Nanobody variants against a Paenibacillus acyl-CoA thioesterase

The target was an acyl-CoA thioesterase from Paenibacillus.

Target sequence: MMSESNEKVQLPAKPSKDSRTLMTQLIFPLDTNHHDTMFGGKLMEYMDKVAAISAMRHARMRVVTASTDSLDFLAPIHVGEVIEVEAFVTWTRRSSMEIYVSVNSENLYTGSRKTTVTAFFTFVALDENGKPAEISKVFPESELERQLHASAPARHELRKARKSDRTSKA

Starting nanobody (numbered sequentially, not by an antibody scheme): QLQLVESGGGLVQAGGSLRLSCTASGSADDMGWFRQGPGKEREFVAVIFGNGGSTYYVDSVKGRFTISRDNAKNTLYLQMNSLKSEDTAVYYCAAETFANGYRFYWGKGTRVTVSS

This is the structural model for those sequences.
Amino acid sequence: MMSESNEKVQLPAKPSKDSRTLMTQLIFPLDTNHHDTMFGGKLMEYMDKVAAISAMRHARMRVVTASTDSLDFLAPIHVGEVIEVEAFVTWTRRSSMEIYVSVNSENLYTGSRKTTVTAFFTFVALDENGKPAEISKVFPESELERQLHASAPARHELRKARKSDRTSKA
Amino acid sequence: QLQLVESGGGLVQAGGSLRLSCTASGSADDMGWFRQGPGKEREFVAVIFGNGGSTYYVDSVKGRFTISRDNAKNTLYLQMNSLKSEDTAVYYCAAETFANGYRFYWGKGTRVTVSS
């Protein structure tokens, strides 16, 4: 028996804010090198986790990381500072999502805050059989969301070009 | 915040040549060109990676367009030869930076019109 809803259903678009995810983390000595600055790999781990939650909130299904931008995590984040990791979906294709991630640091004694890192992650939504599945489109509302949404196709093309360049040289 | 300013656009006859420039207010890691033709979406044209590294072109411009950069001047170039009417578009400079996290920047665009 075939349901008529399955043939014509279009997924309603969702605003970027529905996927917004925020994590706050105090930085301990175990998170840092001998110069009291945070390990880049540890920072990436936090960013990936927050991005994954953001992707799942948009898609409401399992997701896998498809790629991250190659970045140097050179921002100094010190012991005793707090990081705030924020993520939201900026742009979608049929089954994939681009996630914007920003990391702000705060010195708890002075209240000084700064953005230390931004990055983009790409996640793919999977159905129960592990195959790429269609997801809702995203629409921007805030000025930042609109900027990021509008420039996302260009970022996608540069990621494709970068991947093609790497395979040509291998 | 990185600022990108394109120049060198104009009117040119089919088969002709034009050189675009894009001056950045500081250093960038990867730089490239995109274009938006009448009634079309913005599309990728070419990119030059890293400090004068590898280049990549969309198929429709291969052999006709050459991307290059002068890192001392923070300037990106696009040499466009054998121009076709299909190359008519606003050309946008783009740049990526990695130093304080990933960032992407657009220029304001420069118009290229190829007449037959």

All structures and binding effects described here were predicted by computation, and none was measured.

Phe49→His + Thr97→Ser + Phe98→Tyr was predicted to improve binding over the starting nanobody and became the parent, the design on which further swaps were made and judged. The pose shifted, and Tyr98 lay against target Phe73 and Thr118, where Phe98 had met Ser70. Phe49 had covered target Ala161, Arg162 and Asp165, whereas His49 kept only Arg162. Position 97 had no lasting contact in either form. No single swap could be credited.

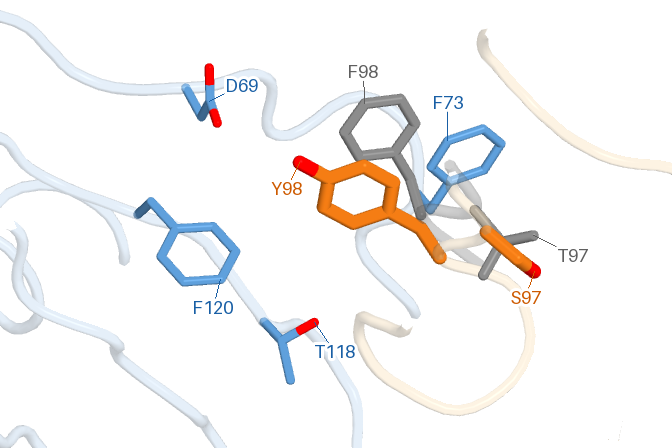
Phe98→Tyr and Thr97→Ser near target Phe73 and Thr118, with the old binder laid onto the new pose, old side chains gray, new ones orange and target residues blue. Only one of the repeated predictions is pictured each time, with dashes for its possible hydrogen bonds; the discussion ignores those that don't recur across predictions.

Tyr98→Phe + Tyr102→Phe was predicted to impair binding severely, and the mutant could not be placed reliably on the target. In the parent, Tyr102 rested against target Phe120, Leu148 and Arg155, with a hydrogen bond to Arg155 and a backbone hydrogen bond to Thr118. Both swaps kept the ring and removed only a hydroxyl, suggesting that at least one hydroxyl mattered.

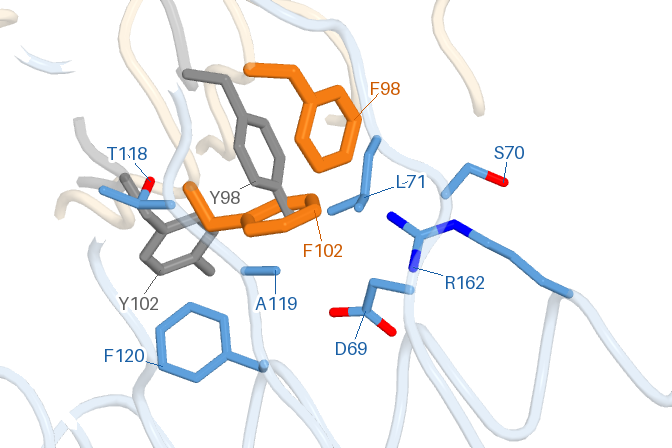
Tyr98→Phe and Tyr102→Phe with target Ser70, Thr118 and Phe120.

Gly101→Leu + Tyr102→Trp + Phe104→Tyr gave a much lower predicted affinity and no dependable binding mode. Gly101 had grazed target Thr115 and Thr118, and Phe104 had sat over Ser151 and Ala154 of the target helix. Every swap added bulk, so crowding was a plausible cause.

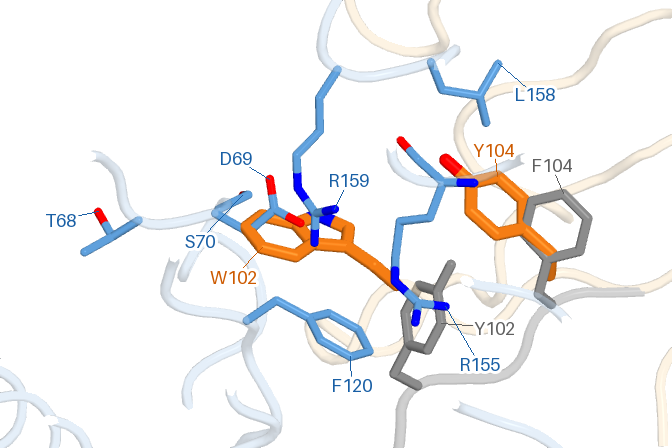
Tyr102→Trp and Phe104→Tyr overlaid on the parent pose, near target Phe120, Arg155 and Leu158.

Phe104→Leu alone was expected to make a far weaker binder. The parent's contact with target Ser151 and Ala154 gave way to an uncertain pose. Such small residues leave a shallow surface on a helix, which a flat ring may cover better than a branched leucine.

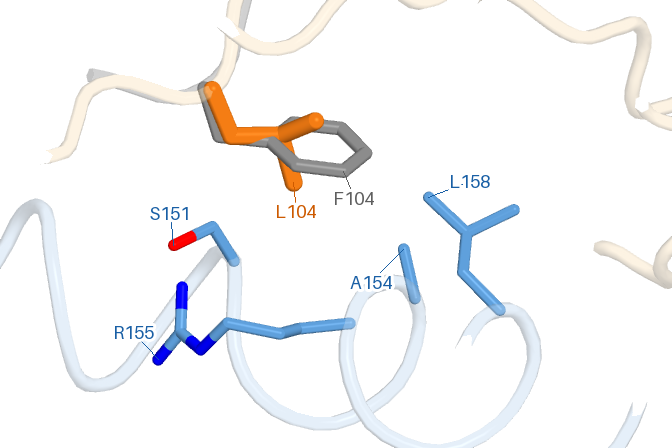
Phe104→Leu overlaid on the parent pose, beside target Ser151, Ala154, Arg155 and Leu158.

His49→Thr + Tyr102→Pro sharply lowered predicted affinity and left no reliable pose. His49 had touched target Arg162. Proline at 102 removed the ring that met target Phe120, and because it restricts the backbone and lacks an amide hydrogen, it may also have disturbed the bond to target Thr118.

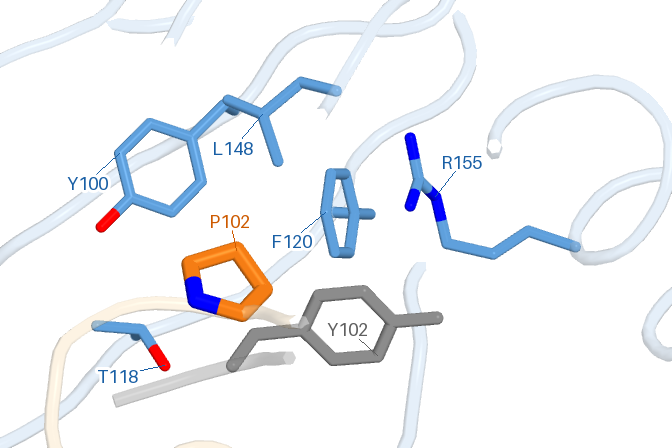
Tyr102→Pro with target Thr118, Phe120, Leu148 and Arg155.

Asp30→Asn + Tyr98→Phe + Tyr102→Phe was predicted to impair binding greatly, again with no settled pose. Neutral asparagine could not reproduce the salt bridge from Asp30 to target Arg162. The two tyrosine swaps had already been very costly without it, however, so this mutant said little about position 30.

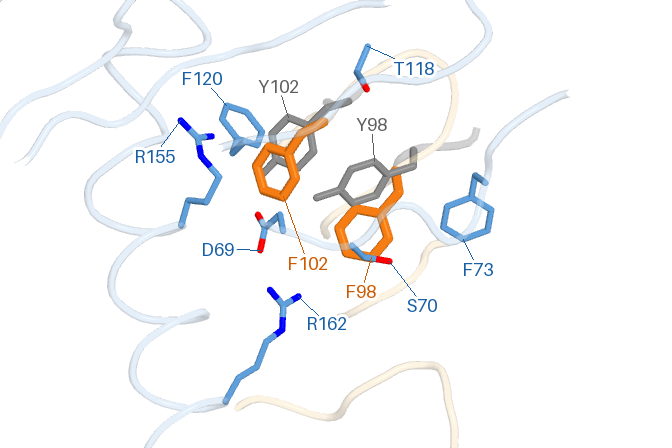
Tyr98→Phe and Tyr102→Phe overlaid on the parent pose, near target Phe73, Thr118, Phe120 and Arg155.

The Asn51→Arg + Tyr102→Met + Phe104→Asn mutant was expected to be a much weaker binder, and its placement was unresolved. It replaced the asparagine that hydrogen-bonded to target Asp72 and removed two rings from the interface. Arginine can pair with aspartate, but any such benefit apparently did not make up for the losses.

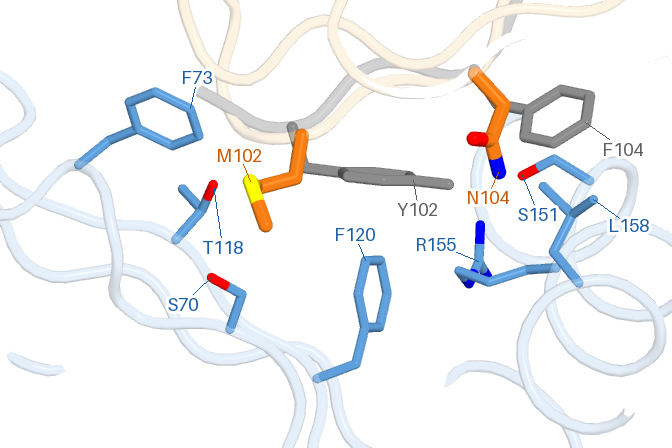
Tyr102→Met and Phe104→Asn overlaid on the parent pose, near target Phe120, Ser151 and Arg155.

With Glu96→Arg + Tyr98→Asp, predicted affinity was far lower and no clear pose emerged. Glu96 had leaned on target Leu158 and formed a salt bridge with Arg162, so reversing its charge probably introduced repulsion. Aspartate at 98 also lacked the ring that had met target Phe73 and Thr118.

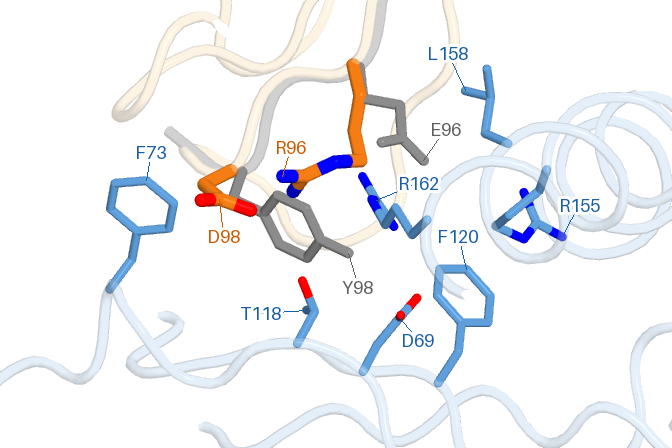
Glu96→Arg and Tyr98→Asp overlaid on the parent pose, near target Phe73, Thr118, Leu158 and Arg162.

Asp29→Tyr + Ser54→His + Phe104→Tyr was predicted to impair binding heavily, leaving the complex ill defined. Asp29 had contacted target Phe73, and Ser54 had only brushed target Asp165. A hydroxyl on ring 104 may have fitted poorly against target Ser151 and Ala154, but the added bulk at 29 or 54 could equally have been responsible.

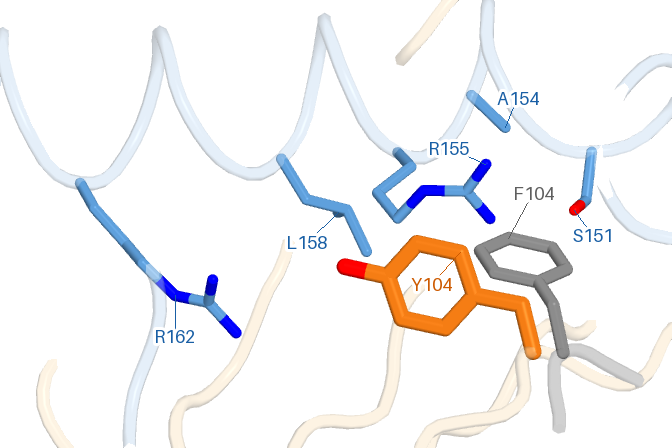
Phe104→Tyr overlaid on the parent pose, beside target Ser151, Ala154 and Arg155.

Gly50→Lys raised predicted affinity, and this mutant became the parent. Glycine had made no lasting contact, whereas lysine reached Asp72 in a target loop and formed a salt bridge, the likely source of the gain. Binder Arg103 also acquired a hydrogen bond to target Gln147. The improvement came even though binder Asp29 left target Phe73 and sat near the like-charged Asp72, while His49 and Glu96 lost their packing against target Arg162 and Leu158, respectively.

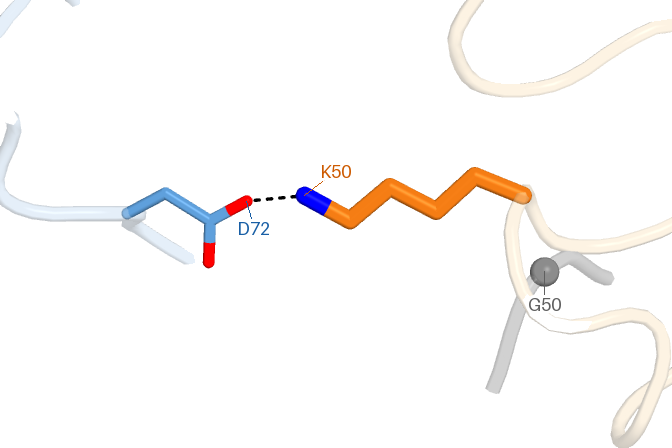
Gly50→Lys with target Asp72.

Val47→Gly left predicted affinity about the same, and the parent was kept. Valine had touched target Leu158, and glycine made no stable contact, so that small hydrophobic contact seemed dispensable.

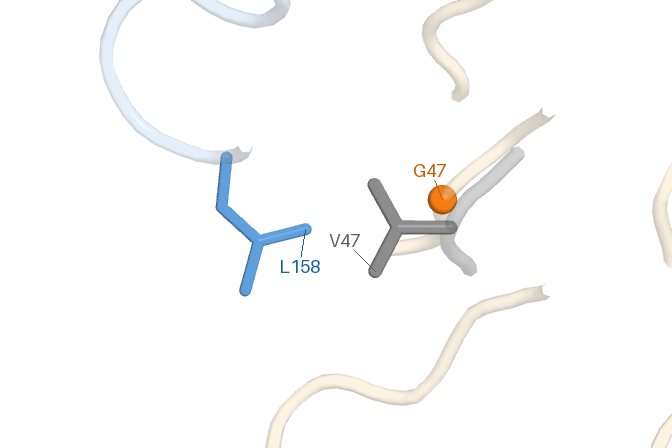
Val47→Gly with target Leu158.

Asp30→Gly + Tyr56→Lys was expected to give a far weaker binder. Gly30 lost the salt bridge to target Arg162 and only skimmed Leu158. Tyr56 had spanned target Ala161, Arg162 and Asp165, but in the shifted pose Lys56 lay against target Lys160, bringing positive charges together. Binder Phe44 also came away from target Leu158 and Ala161. Either swap could have driven the loss.

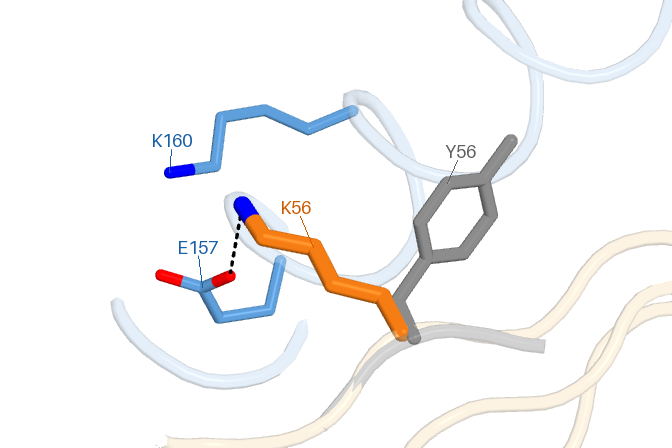
Tyr56→Lys near target Glu157 and Lys160, with the old binder laid onto the new pose.

Tyr102→Leu + Arg103→Asn + Phe104→Gln lowered predicted affinity steeply, and no trustworthy pose remained. These neighbors had together covered target Phe120 and the helical residues Gln147, Leu148, Ser151, Ala154 and Arg155. Their smaller replacements probably could not supply the same surface or the hydrogen bonds to Gln147 and Arg155.

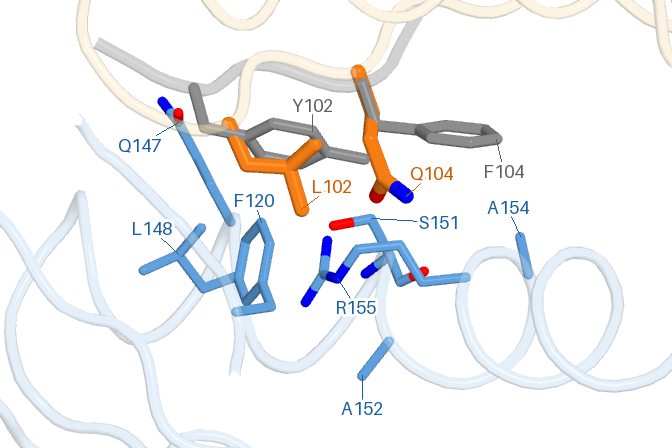
Tyr102→Leu and Phe104→Gln overlaid on the parent pose, near target Phe120, Leu148, Ser151 and Ala154.

His49→Phe + Asn51→Val + Phe104→Leu was predicted to impair binding. Unlike the parent's histidine, Phe49 engaged the target, at Ala161, Arg162 and Asp165, while position 51 had no steady partner before or after. As the pose shifted, Leu104 kept target Ala154 but traded Ser151 for Arg155 and Leu158, and binder Phe44 and Tyr56 each lost some contact with the helix. Leucine could thus be accommodated in this setting, although the new contacts did not add up to a better design.

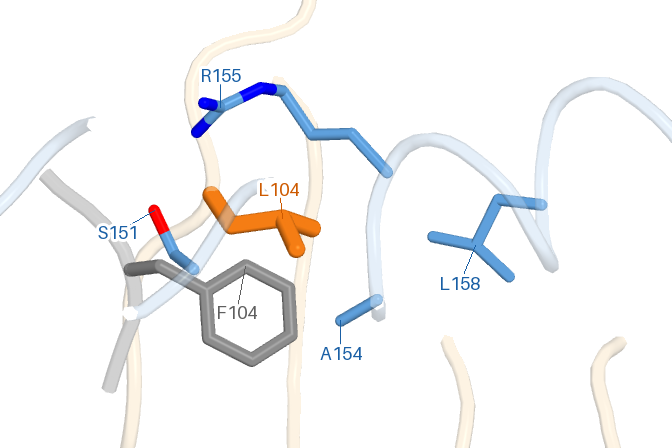
Phe104→Leu with target Ser151, Ala154, Arg155 and Leu158.

For Tyr102→Phe + Phe104→Leu, predicted affinity was much lower and the pose was undetermined. The mutant lacked both the tyrosine hydroxyl, a likely partner for target Arg155, and the ring over target Ser151 and Ala154. Since Leu104 alone had been very damaging in the earlier parent, the hydroxyl's share remained unclear.

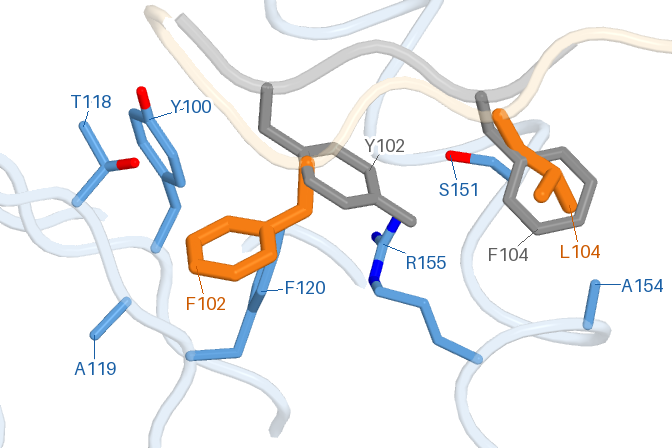
Tyr102→Phe and Phe104→Leu overlaid on the parent pose, near target Phe120, Ser151, Ala154 and Arg155.

Asp30→Phe + Glu96→Thr + Tyr102→Val was expected to bind far more weakly and yielded no credible pose. It removed two acids near target Arg162: Asp30, which formed a salt bridge, and Glu96, which made only glancing contact in this parent. Valine was also probably too short to reach across target Phe120, Leu148 and Arg155.

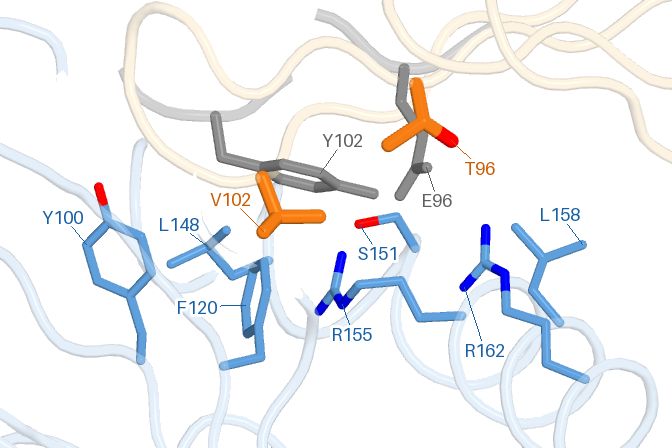
Glu96→Thr and Tyr102→Val overlaid on the parent pose, near target Phe120, Arg155, Leu158 and Arg162.

Asp30→Ser + Arg103→Tyr + Phe104→Leu was predicted to impair binding strongly. The salt bridge from position 30 to target Arg162 and the hydrogen bond from 103 to target Gln147 both dwindled to faint contacts, and Leu104 held target Ser151 but not Ala154. The pose moved, and binder Phe44 lost target Leu158 and Ala161, so the damage appeared to be spread along the helix.

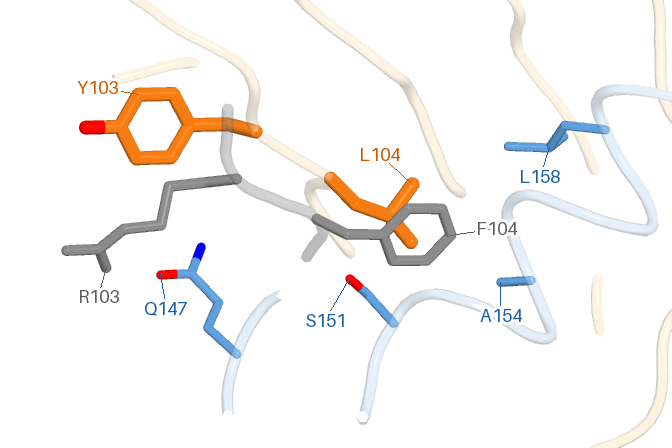
Arg103→Tyr and Phe104→Leu with target Gln147, Ser151, Ala154 and Leu158.

Val47→Met + Tyr56→His was expected to make a stronger binder, and both swaps were kept. The longer, flexible Met47 retained target Leu158 and also reached Arg162. His56 preserved the tyrosine's contacts with target Ala161, Arg162 and Asp165 and added a hydrogen bond to Asp165. Binder Glu96 settled back against target Leu158. Fuller packing and the new bond were both plausible causes, but neither swap was tested alone.

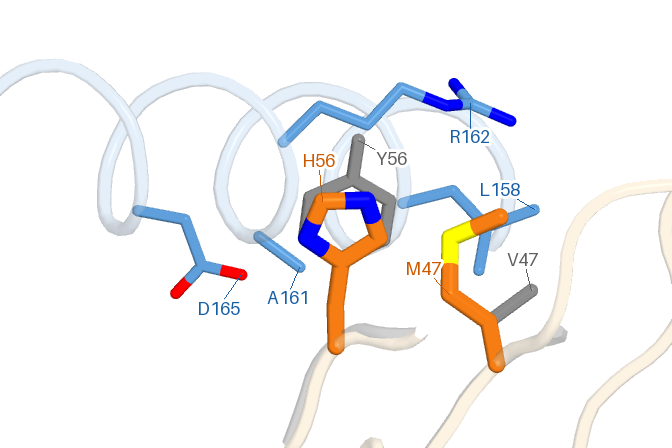
Val47→Met and Tyr56→His with target Leu158, Ala161, Arg162 and Asp165.

That mutant was the best design overall, with a confidently modelled interface and a predicted affinity far higher than that of the starting nanobody. It carried Val47→Met + Phe49→His + Gly50→Lys + Tyr56→His + Thr97→Ser + Phe98→Tyr.

Final sequence: QLQLVESGGGLVQAGGSLRLSCTASGSADDMGWFRQGPGKEREFVAMIHKNGGSTHYVDSVKGRFTISRDNAKNTLYLQMNSLKSEDTAVYYCAAESYANGYRFYWGKGTRVTVSS

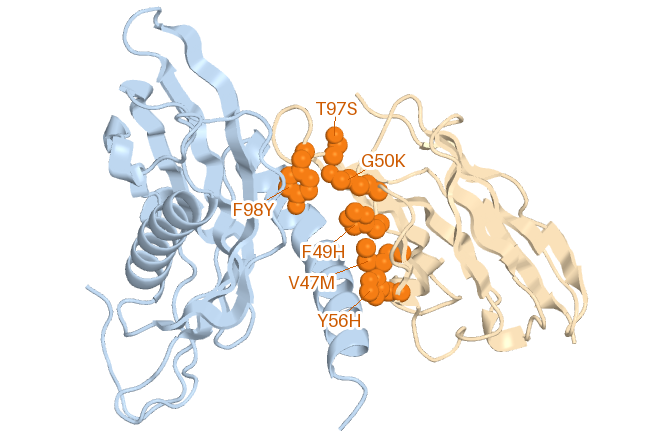
The final complex, with the target pale blue, the binder pale orange and side chains that differ from the start as orange spheres.

The predictions favored a binder that covered the target's helical face from Gln147 to Asp165 with rings and hydrophobic side chains. Binder Phe104 and Trp106 lay over target Ala154, while Phe34, Phe44 and Met47 gathered around target Leu158. Beside the helix, tyrosines were favored at binder position 98, against target Thr118, and at 102, where one residue both met target Phe120 and Leu148 and hydrogen-bonded to Arg155. Every mutant lacking Tyr102 was predicted to bind far more weakly, although each carried other swaps too.

Around this core, the predictions favored matched polar partners: acids at binder positions 30 and 96 for target Arg162, lysine at 50 for target Asp72, arginine at 103 for target Gln147, and a hydrogen-bonding ring at 56, along with Lys62, for target Asp165. Single swaps gave the clearest support for adding Lys50 and keeping Phe104. The changes to avoid, mostly inferred from combined swaps, were replacing Tyr102 or Phe104 even with similar residues, removing or reversing the negative charges facing target Arg162, and putting lysine at binder position 56.